A helical minibinder for a bacterial YbhB/YbcL family protein

A methionine on a target loop, directly after a proline, stands out at this site: both helices of the starting 68-residue minibinder lean against it. The target is a bacterial Raf kinase inhibitor-like protein of the YbhB/YbcL family, possibly one domain of it. Every structure and outcome here comes from computer prediction, with no laboratory measurement behind it.

Target sequence: MLVVAAQGLLIGALARADSDFRLTSPAFNPGAPIPTNFSCTAGDHSPALAWSGAPAGTKSFALIVEDPDAPMGTFVHWVVFNLPAGASGIATDAPKTPRLADGATQGSNGMGAIGYKGPCPPPGKTHHYHFELFALDTTLEVPPAVDAASLRAAMQNHVKASAELVGTFER

Starting binder: MKEKKDIAEELKDFLDQMLERMKDFLKEMKKEEGEEGPSEEIEKRMRAFMKMMLKKVQKFLRKIEKRQ

The site is mostly loops, including the one bearing P71 and M72, with F75 on a strand. Each round edits the binder and is compared with the parent sequence, the best design so far.

Round 1. The edit is D to R at position 16, where the first helix rests against target P122. Predicted binding is far weaker, and no reliable pose emerges. Reversing the charge may be costly on a helix that faces target K125 and R171. The parent sequence stays.

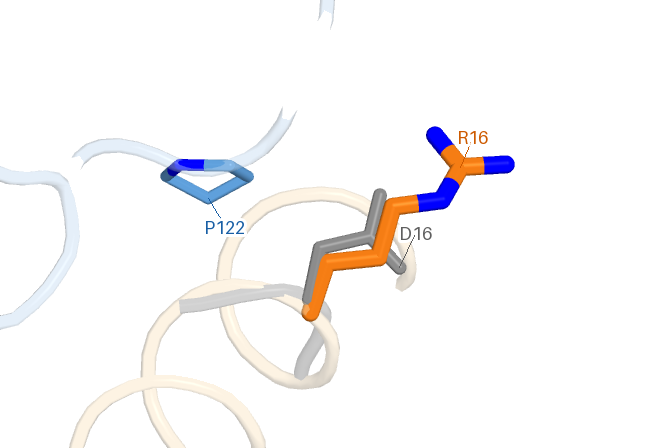
D to R at position 16, overlaid on the parent's pose near target P122, with the old side chain gray, the new one orange and target residues blue. These views use one predicted model apiece and draw its polar contacts as dashes; the text follows the consensus of the predictions, so the two can differ.

Round 2. The edits are F to Y at position 14, which touches target M72, and E to D at position 20, which meets target P122 and forms a salt bridge with R171. Together they bring a large predicted loss and are dropped. The binder cannot be placed with confidence; a hydroxyl in a nonpolar contact or a shorter acid could be responsible.

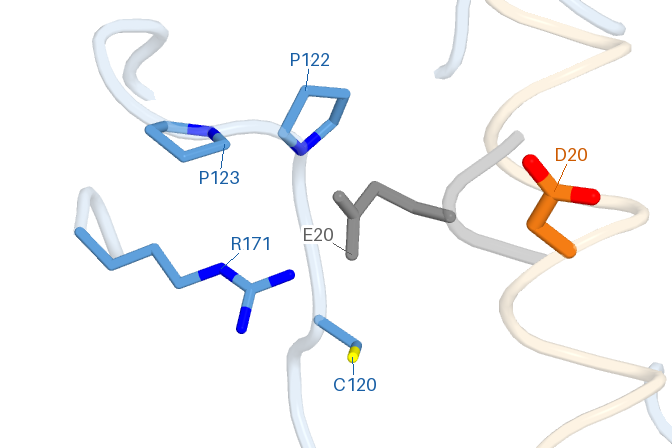
E to D at position 20, overlaid on the parent's pose near target P122 and R171.

Round 3. This round makes F to L at position 14, F to L at position 25 and E to P at position 28. The phenylalanines touch target M72 and M111 respectively, while the glutamate has no lasting partner. Predicted affinity is much lower and the pose uncertain, so none is kept. Proline may disrupt the helix, and the leucines may fill less space.

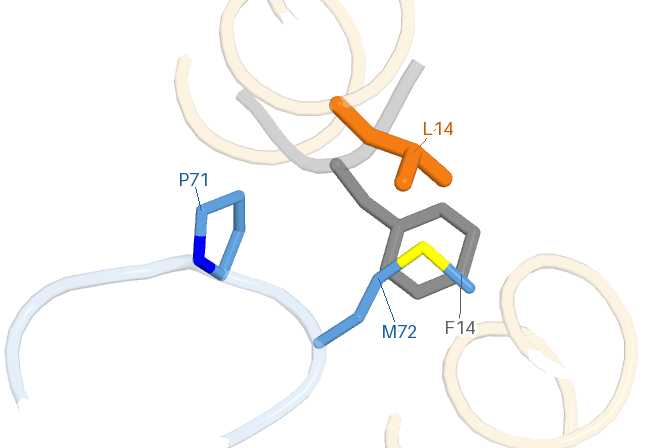
F to L at position 14, with target P71 and M72.

Round 4. The edits are Q to K at position 17, D to P at position 24, E to A at position 28 and R to Q at position 45. Binder Q17 lies against target P71, M72 and P122, and D24 pairs with target K117; E28 is free, and R45 grazes target M111 to A113. The set is rejected with a large predicted loss. No dependable pose results, plausibly because proline both strains the helix and removes a salt bridge.

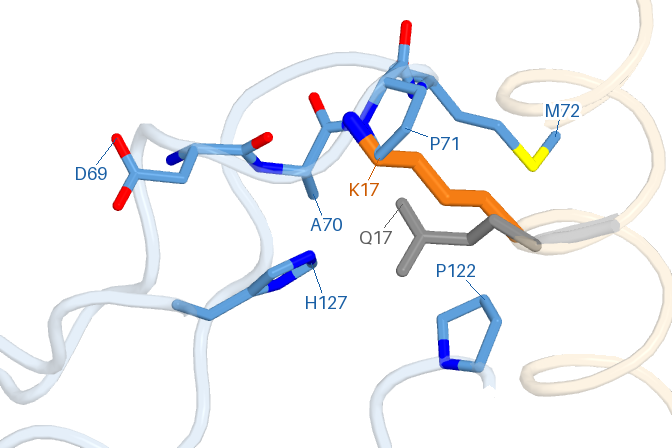
Q to K at position 17, overlaid on the parent's pose near target P71, M72 and P122.

Round 5. Here the edits are Q to L at position 17, E to M at position 20, D to P at position 24 and K to L at position 56. The first three hold the contacts just described, and the lysine touches target M72. Predicted binding is again far weaker, with no settled pose, and the parent sequence stands. The proline and the removal of salt bridges could mask any benefit from nonpolar packing.

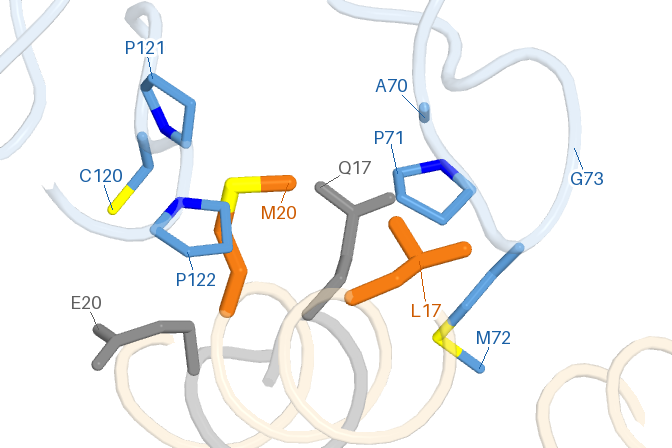
Q to L at position 17 and E to M at position 20, overlaid on the parent's pose near target P71, M72 and P122.

Round 6. The edits are F to W at position 14, E to D at position 20 and R to K at position 45, where the old residues meet target M72, P122 and R171, and the edge of the M111 loop. A large predicted loss rules them out. The pose is unreliable; the shorter acid shared with round 2 is a suspect, but so is the bulkier ring.

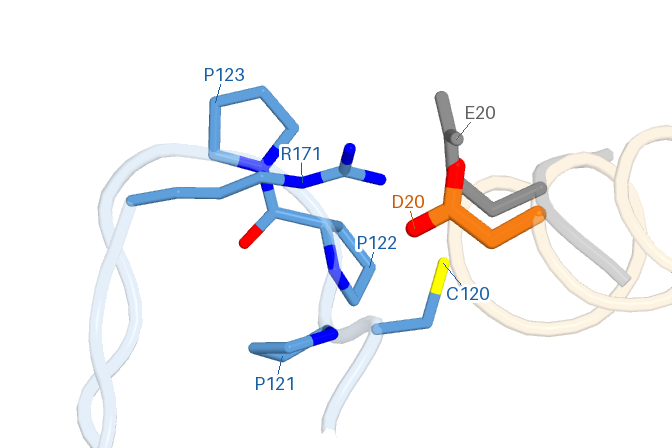
E to D at position 20, overlaid on the parent's pose near target P122, P123 and R171.

Round 7. This round makes D to L at position 13, F to T at position 14, F to E at position 25 and M to G at position 52. Binder D13 touches target P71 and pairs with K125, the phenylalanines cover target M72 and M111, and binder M52 brushes target G110. Predicted affinity is far lower, and the edits are discarded. No credible pose remains, perhaps because so much nonpolar surface disappears along with a salt bridge.

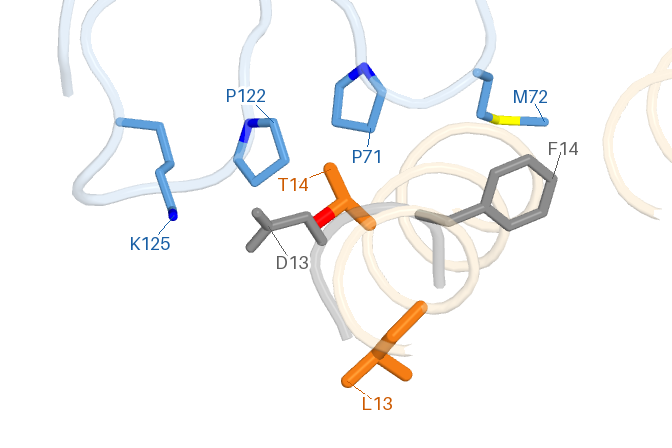
D to L at position 13 and F to T at position 14, overlaid on the parent's pose near target P71, M72 and K125.

Round 8. The edits are R to L at position 21, which lies against target M72 and F75, and A to R at position 48, which has no regular contact. Predicted binding is stronger, and this becomes the parent sequence. The leucine packs against target F75 and M111, while the new arginine reaches target A145 and hydrogen-bonds to the G112 backbone. Binder Q17 and K56 also gain backbone hydrogen bonds. Leucine likely suits the nonpolar patch better than a charge, though the edits are not separated.

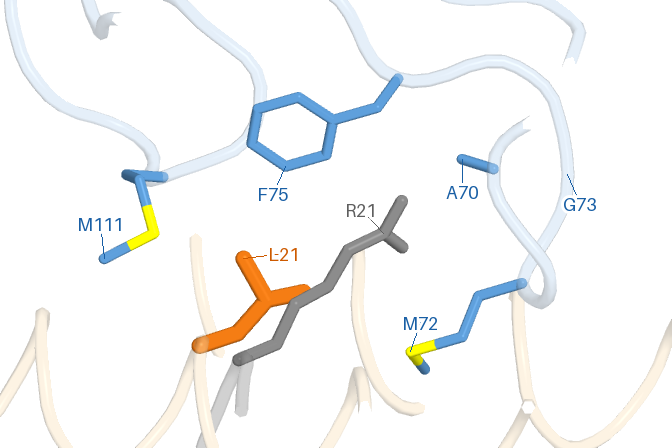
R to L at position 21, with target M72, F75 and M111.

Round 9. The edit is E to H at position 20, where the glutamate forms a salt bridge with target R171. The result is a predicted gain, and histidine is carried forward. It only grazes R171, so the contacts do not explain the gain, but that salt bridge appears dispensable in this design.

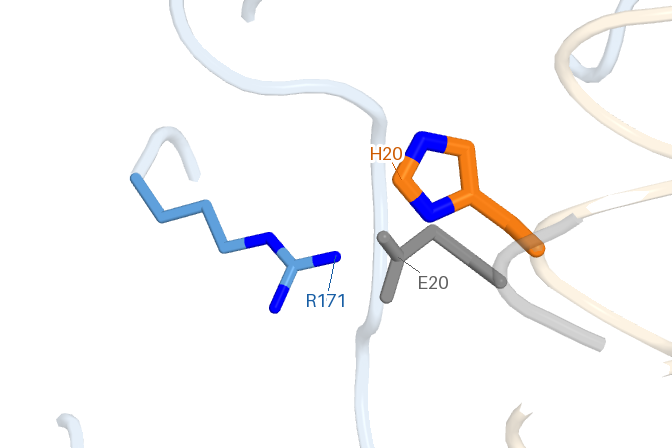
E to H at position 20, with target R171.

Round 10. The edits are L to I at position 21, E to L at position 28, R to H at position 48 and M to L at position 52. Binder L21 touches target F75, E28 now pairs with target K117 close to D44, and R48 and M52 lie along the target loop around G112. Predicted affinity is much lower, so the parent sequence is retained. The model finds no convincing pose; shorter or branched side chains may fit these surfaces poorly.

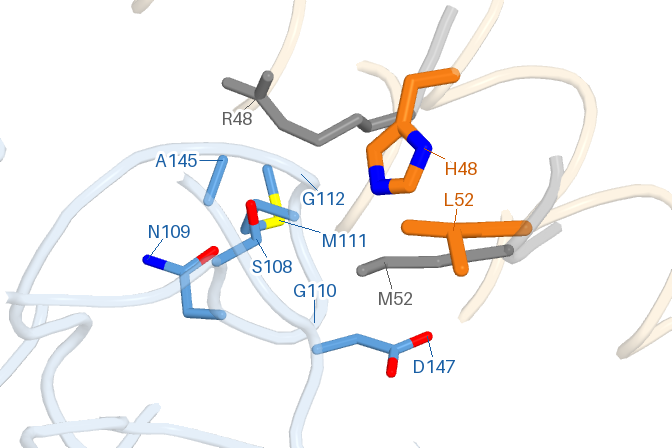
M to L at position 52 and R to H at position 48, with target N109, G110, G112 and A145.

Round 11. This round makes F to Y at position 25, R to L at position 45, R to W at position 48 and F to D at position 49. Binder F25 skims target M111 and F49 packs against it, while the arginines meet target G112, A113 and A145. The predicted loss is large, and nothing is kept. The pose is undetermined, and an acid against the nonpolar M111 is one likely cause.

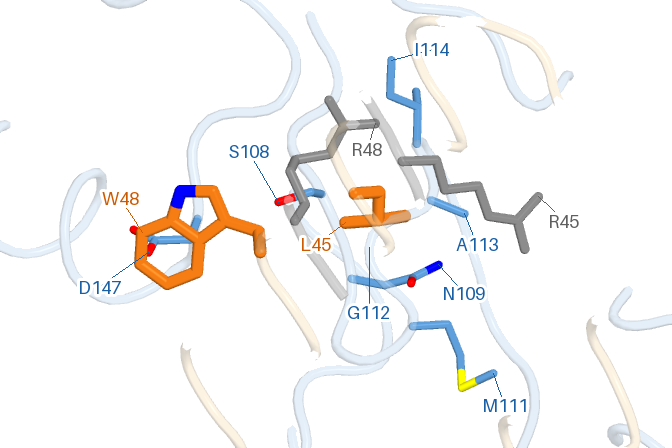
R to W at position 48 and R to L at position 45, overlaid on the parent's pose near target M111, G112 and A113.

Round 12. The edits are L to R at position 21, F to H at position 25, F to T at position 49 and K to L at position 56. The first three old residues contact target F75 or M111; the lysine touches target M72 and bonds to the T74 backbone. Predicted binding is far weaker, and the set is dropped. With no trustworthy pose, the likeliest reading is that the F75 and M111 patch loses its nonpolar cover.

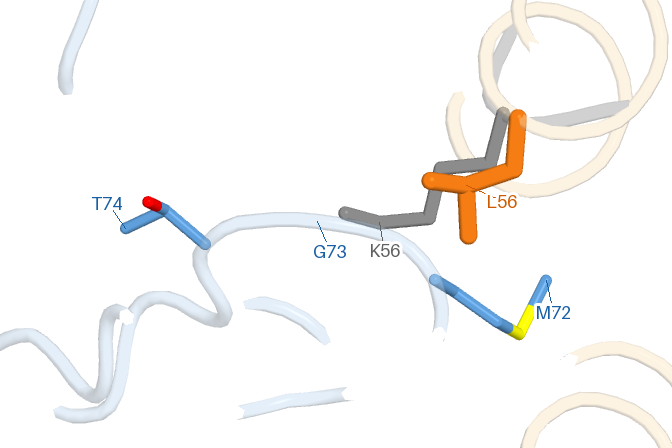
K to L at position 56, overlaid on the parent's pose near target M72, G73 and T74.

Round 13. The edits are Q to V at position 17, E to N at position 41, R to E at position 48 and K to R at position 55. Binder Q17 touches target P71 and bonds to the M72 backbone, R48 bonds to target G112, and E41 and K55 brush target I114 and D147 respectively. Predicted affinity is essentially unchanged, and the parent sequence stays. In a shifted pose, valine packs against target P71, M72 and P122, while the other new residues make no lasting contact. A new salt bridge from binder E9 to target K125 may help compensate, and R48 appears not to be essential.

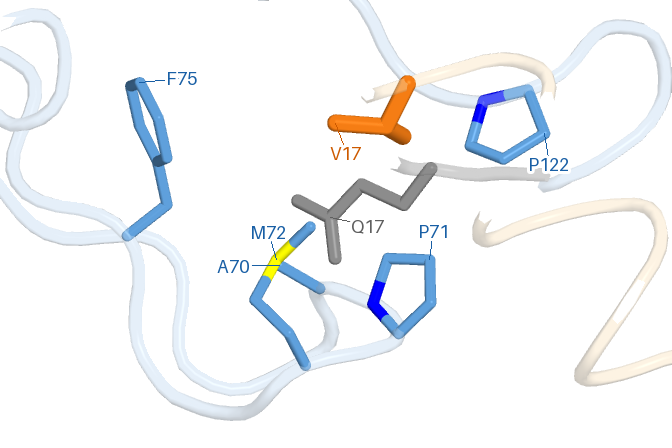
Q to V at position 17, with target P71, M72 and P122.

Round 14. This round makes Q to F at position 17, K to N at position 56 and K to R at position 63. Binder Q17 and K56 both touch target M72 and bond to the backbone at M72 and T74 respectively; K63 has no steady partner. Predicted affinity is higher, and all three edits are adopted. The phenylalanine spans target A70, P71, M72 and F75. The asparagine keeps the M72 contact and bonds to the target's G110 backbone, and the arginine bonds to its A70 and P71 backbone. Broader nonpolar packing and backbone recognition probably share the credit.

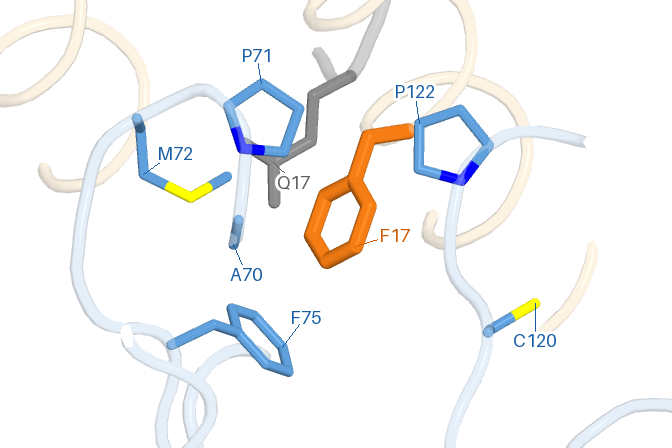
Q to F at position 17, with target A70, P71, M72 and F75.

Round 15. The edits are E to L at position 10, E to K at position 32, E to I at position 33 and K to E at position 44, none of which has a regular target contact. A predicted gain makes this the parent sequence. Only the leucine reaches the target, at P71, while binder R45 gains a bond to the target's M111 backbone. Extra cover over the proline is a plausible reason, though the other edits could act indirectly.

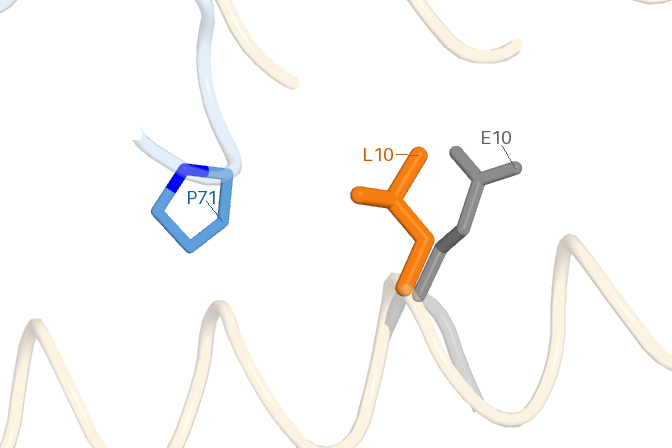
E to L at position 10, with target P71.

Round 16. The edits are D to Q at position 13, H to F at position 20, L to W at position 21 and M to D at position 52. Binder D13 pairs with target K125 beside P71 and P122, H20 touches target C40 and C120, L21 covers target F75 and M111, and M52 lies along target G110 to G112. Predicted binding is weaker, so the edits are set aside. Phenylalanine keeps the cysteine contacts, tryptophan extends to target K117 and C120, and aspartate bonds to the target's G112 backbone. However, binder positions 9 and 13 both lose their salt bridges to K125, which may outweigh those additions.

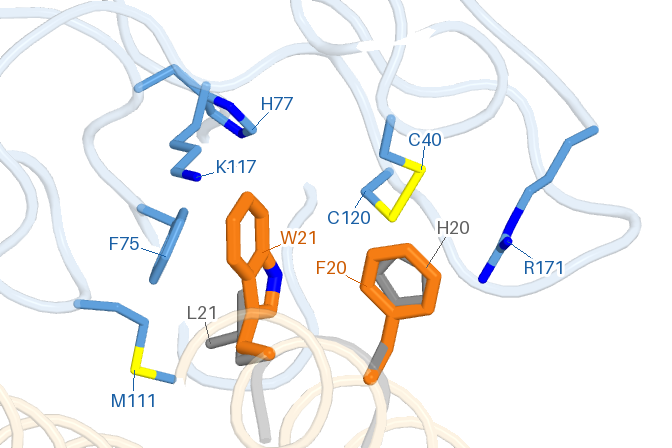
L to W at position 21 and H to F at position 20, with target C40, F75, M111, K117 and C120.

Round 17. This round makes F to M at position 14, L to I at position 21 and D to H at position 24. Binder F14 covers target P71 and M72, L21 touches target F75 and M111, and D24 pairs with target K117 near the like-charged D44. The outcome is a large predicted loss, and the parent sequence holds. Methionine keeps only the M72 contact, isoleucine keeps leucine's partners, and histidine trades the salt bridge for target C40. Binder L10 also leaves P71, so a less covered proline and an unpaired K117 are likely causes.

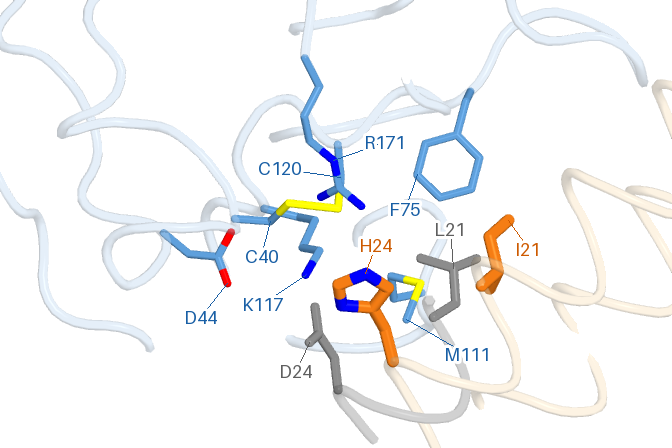
D to H at position 24 and L to I at position 21, with target C40, D44, F75, M111 and K117.

The best design is that of round 15, combining the edits of rounds 8, 9, 14 and 15. Its predicted binding is far stronger than the starting binder's, and its interface is modelled with confidence.

Final binder: MKEKKDIAELLKDFLDFMLHLMKDFLKEMKKKIGEEGPSEEIEERMRRFMKMMLKNVQKFLRRIEKRQ

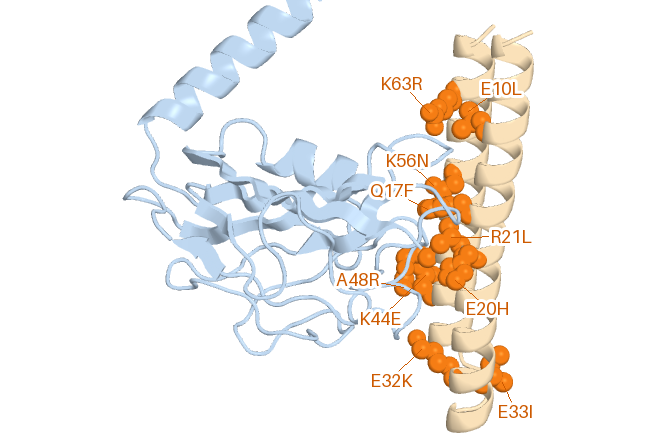
The final complex, with the target pale blue, the binder pale orange and side chains that differ from the start as orange spheres.

The predictions favor nonpolar cover over target P71, M72, F75 and M111. Binder L10, F14, F17 and F60 surround the proline and methionine pair, while L21, F49 and M52 meet the patch around M111. Histidine at position 20, the only gain traced to a single edit, ends up against target C40 and C120.

Around that center, they favor hydrogen-bond donors facing the target's loop backbone: binder R45 to M111, R48 to G112, N56 to G110, K59 to T74, and R63 to A70 and P71. Acids on the first helix complete the rim, with E9 and D13 pairing with target K125, D16 with R171 and D24 with K117. On the second helix, K55 pairs with target D147.

The predictions argue against arginine at position 16, proline within the first helix, polar replacements for F49, and removing the acids facing K125 and K117. Every variant that replaces F14 also has lower predicted affinity. Apart from position 16, these cautions rest on combined edits, so the contribution of each remains an inference.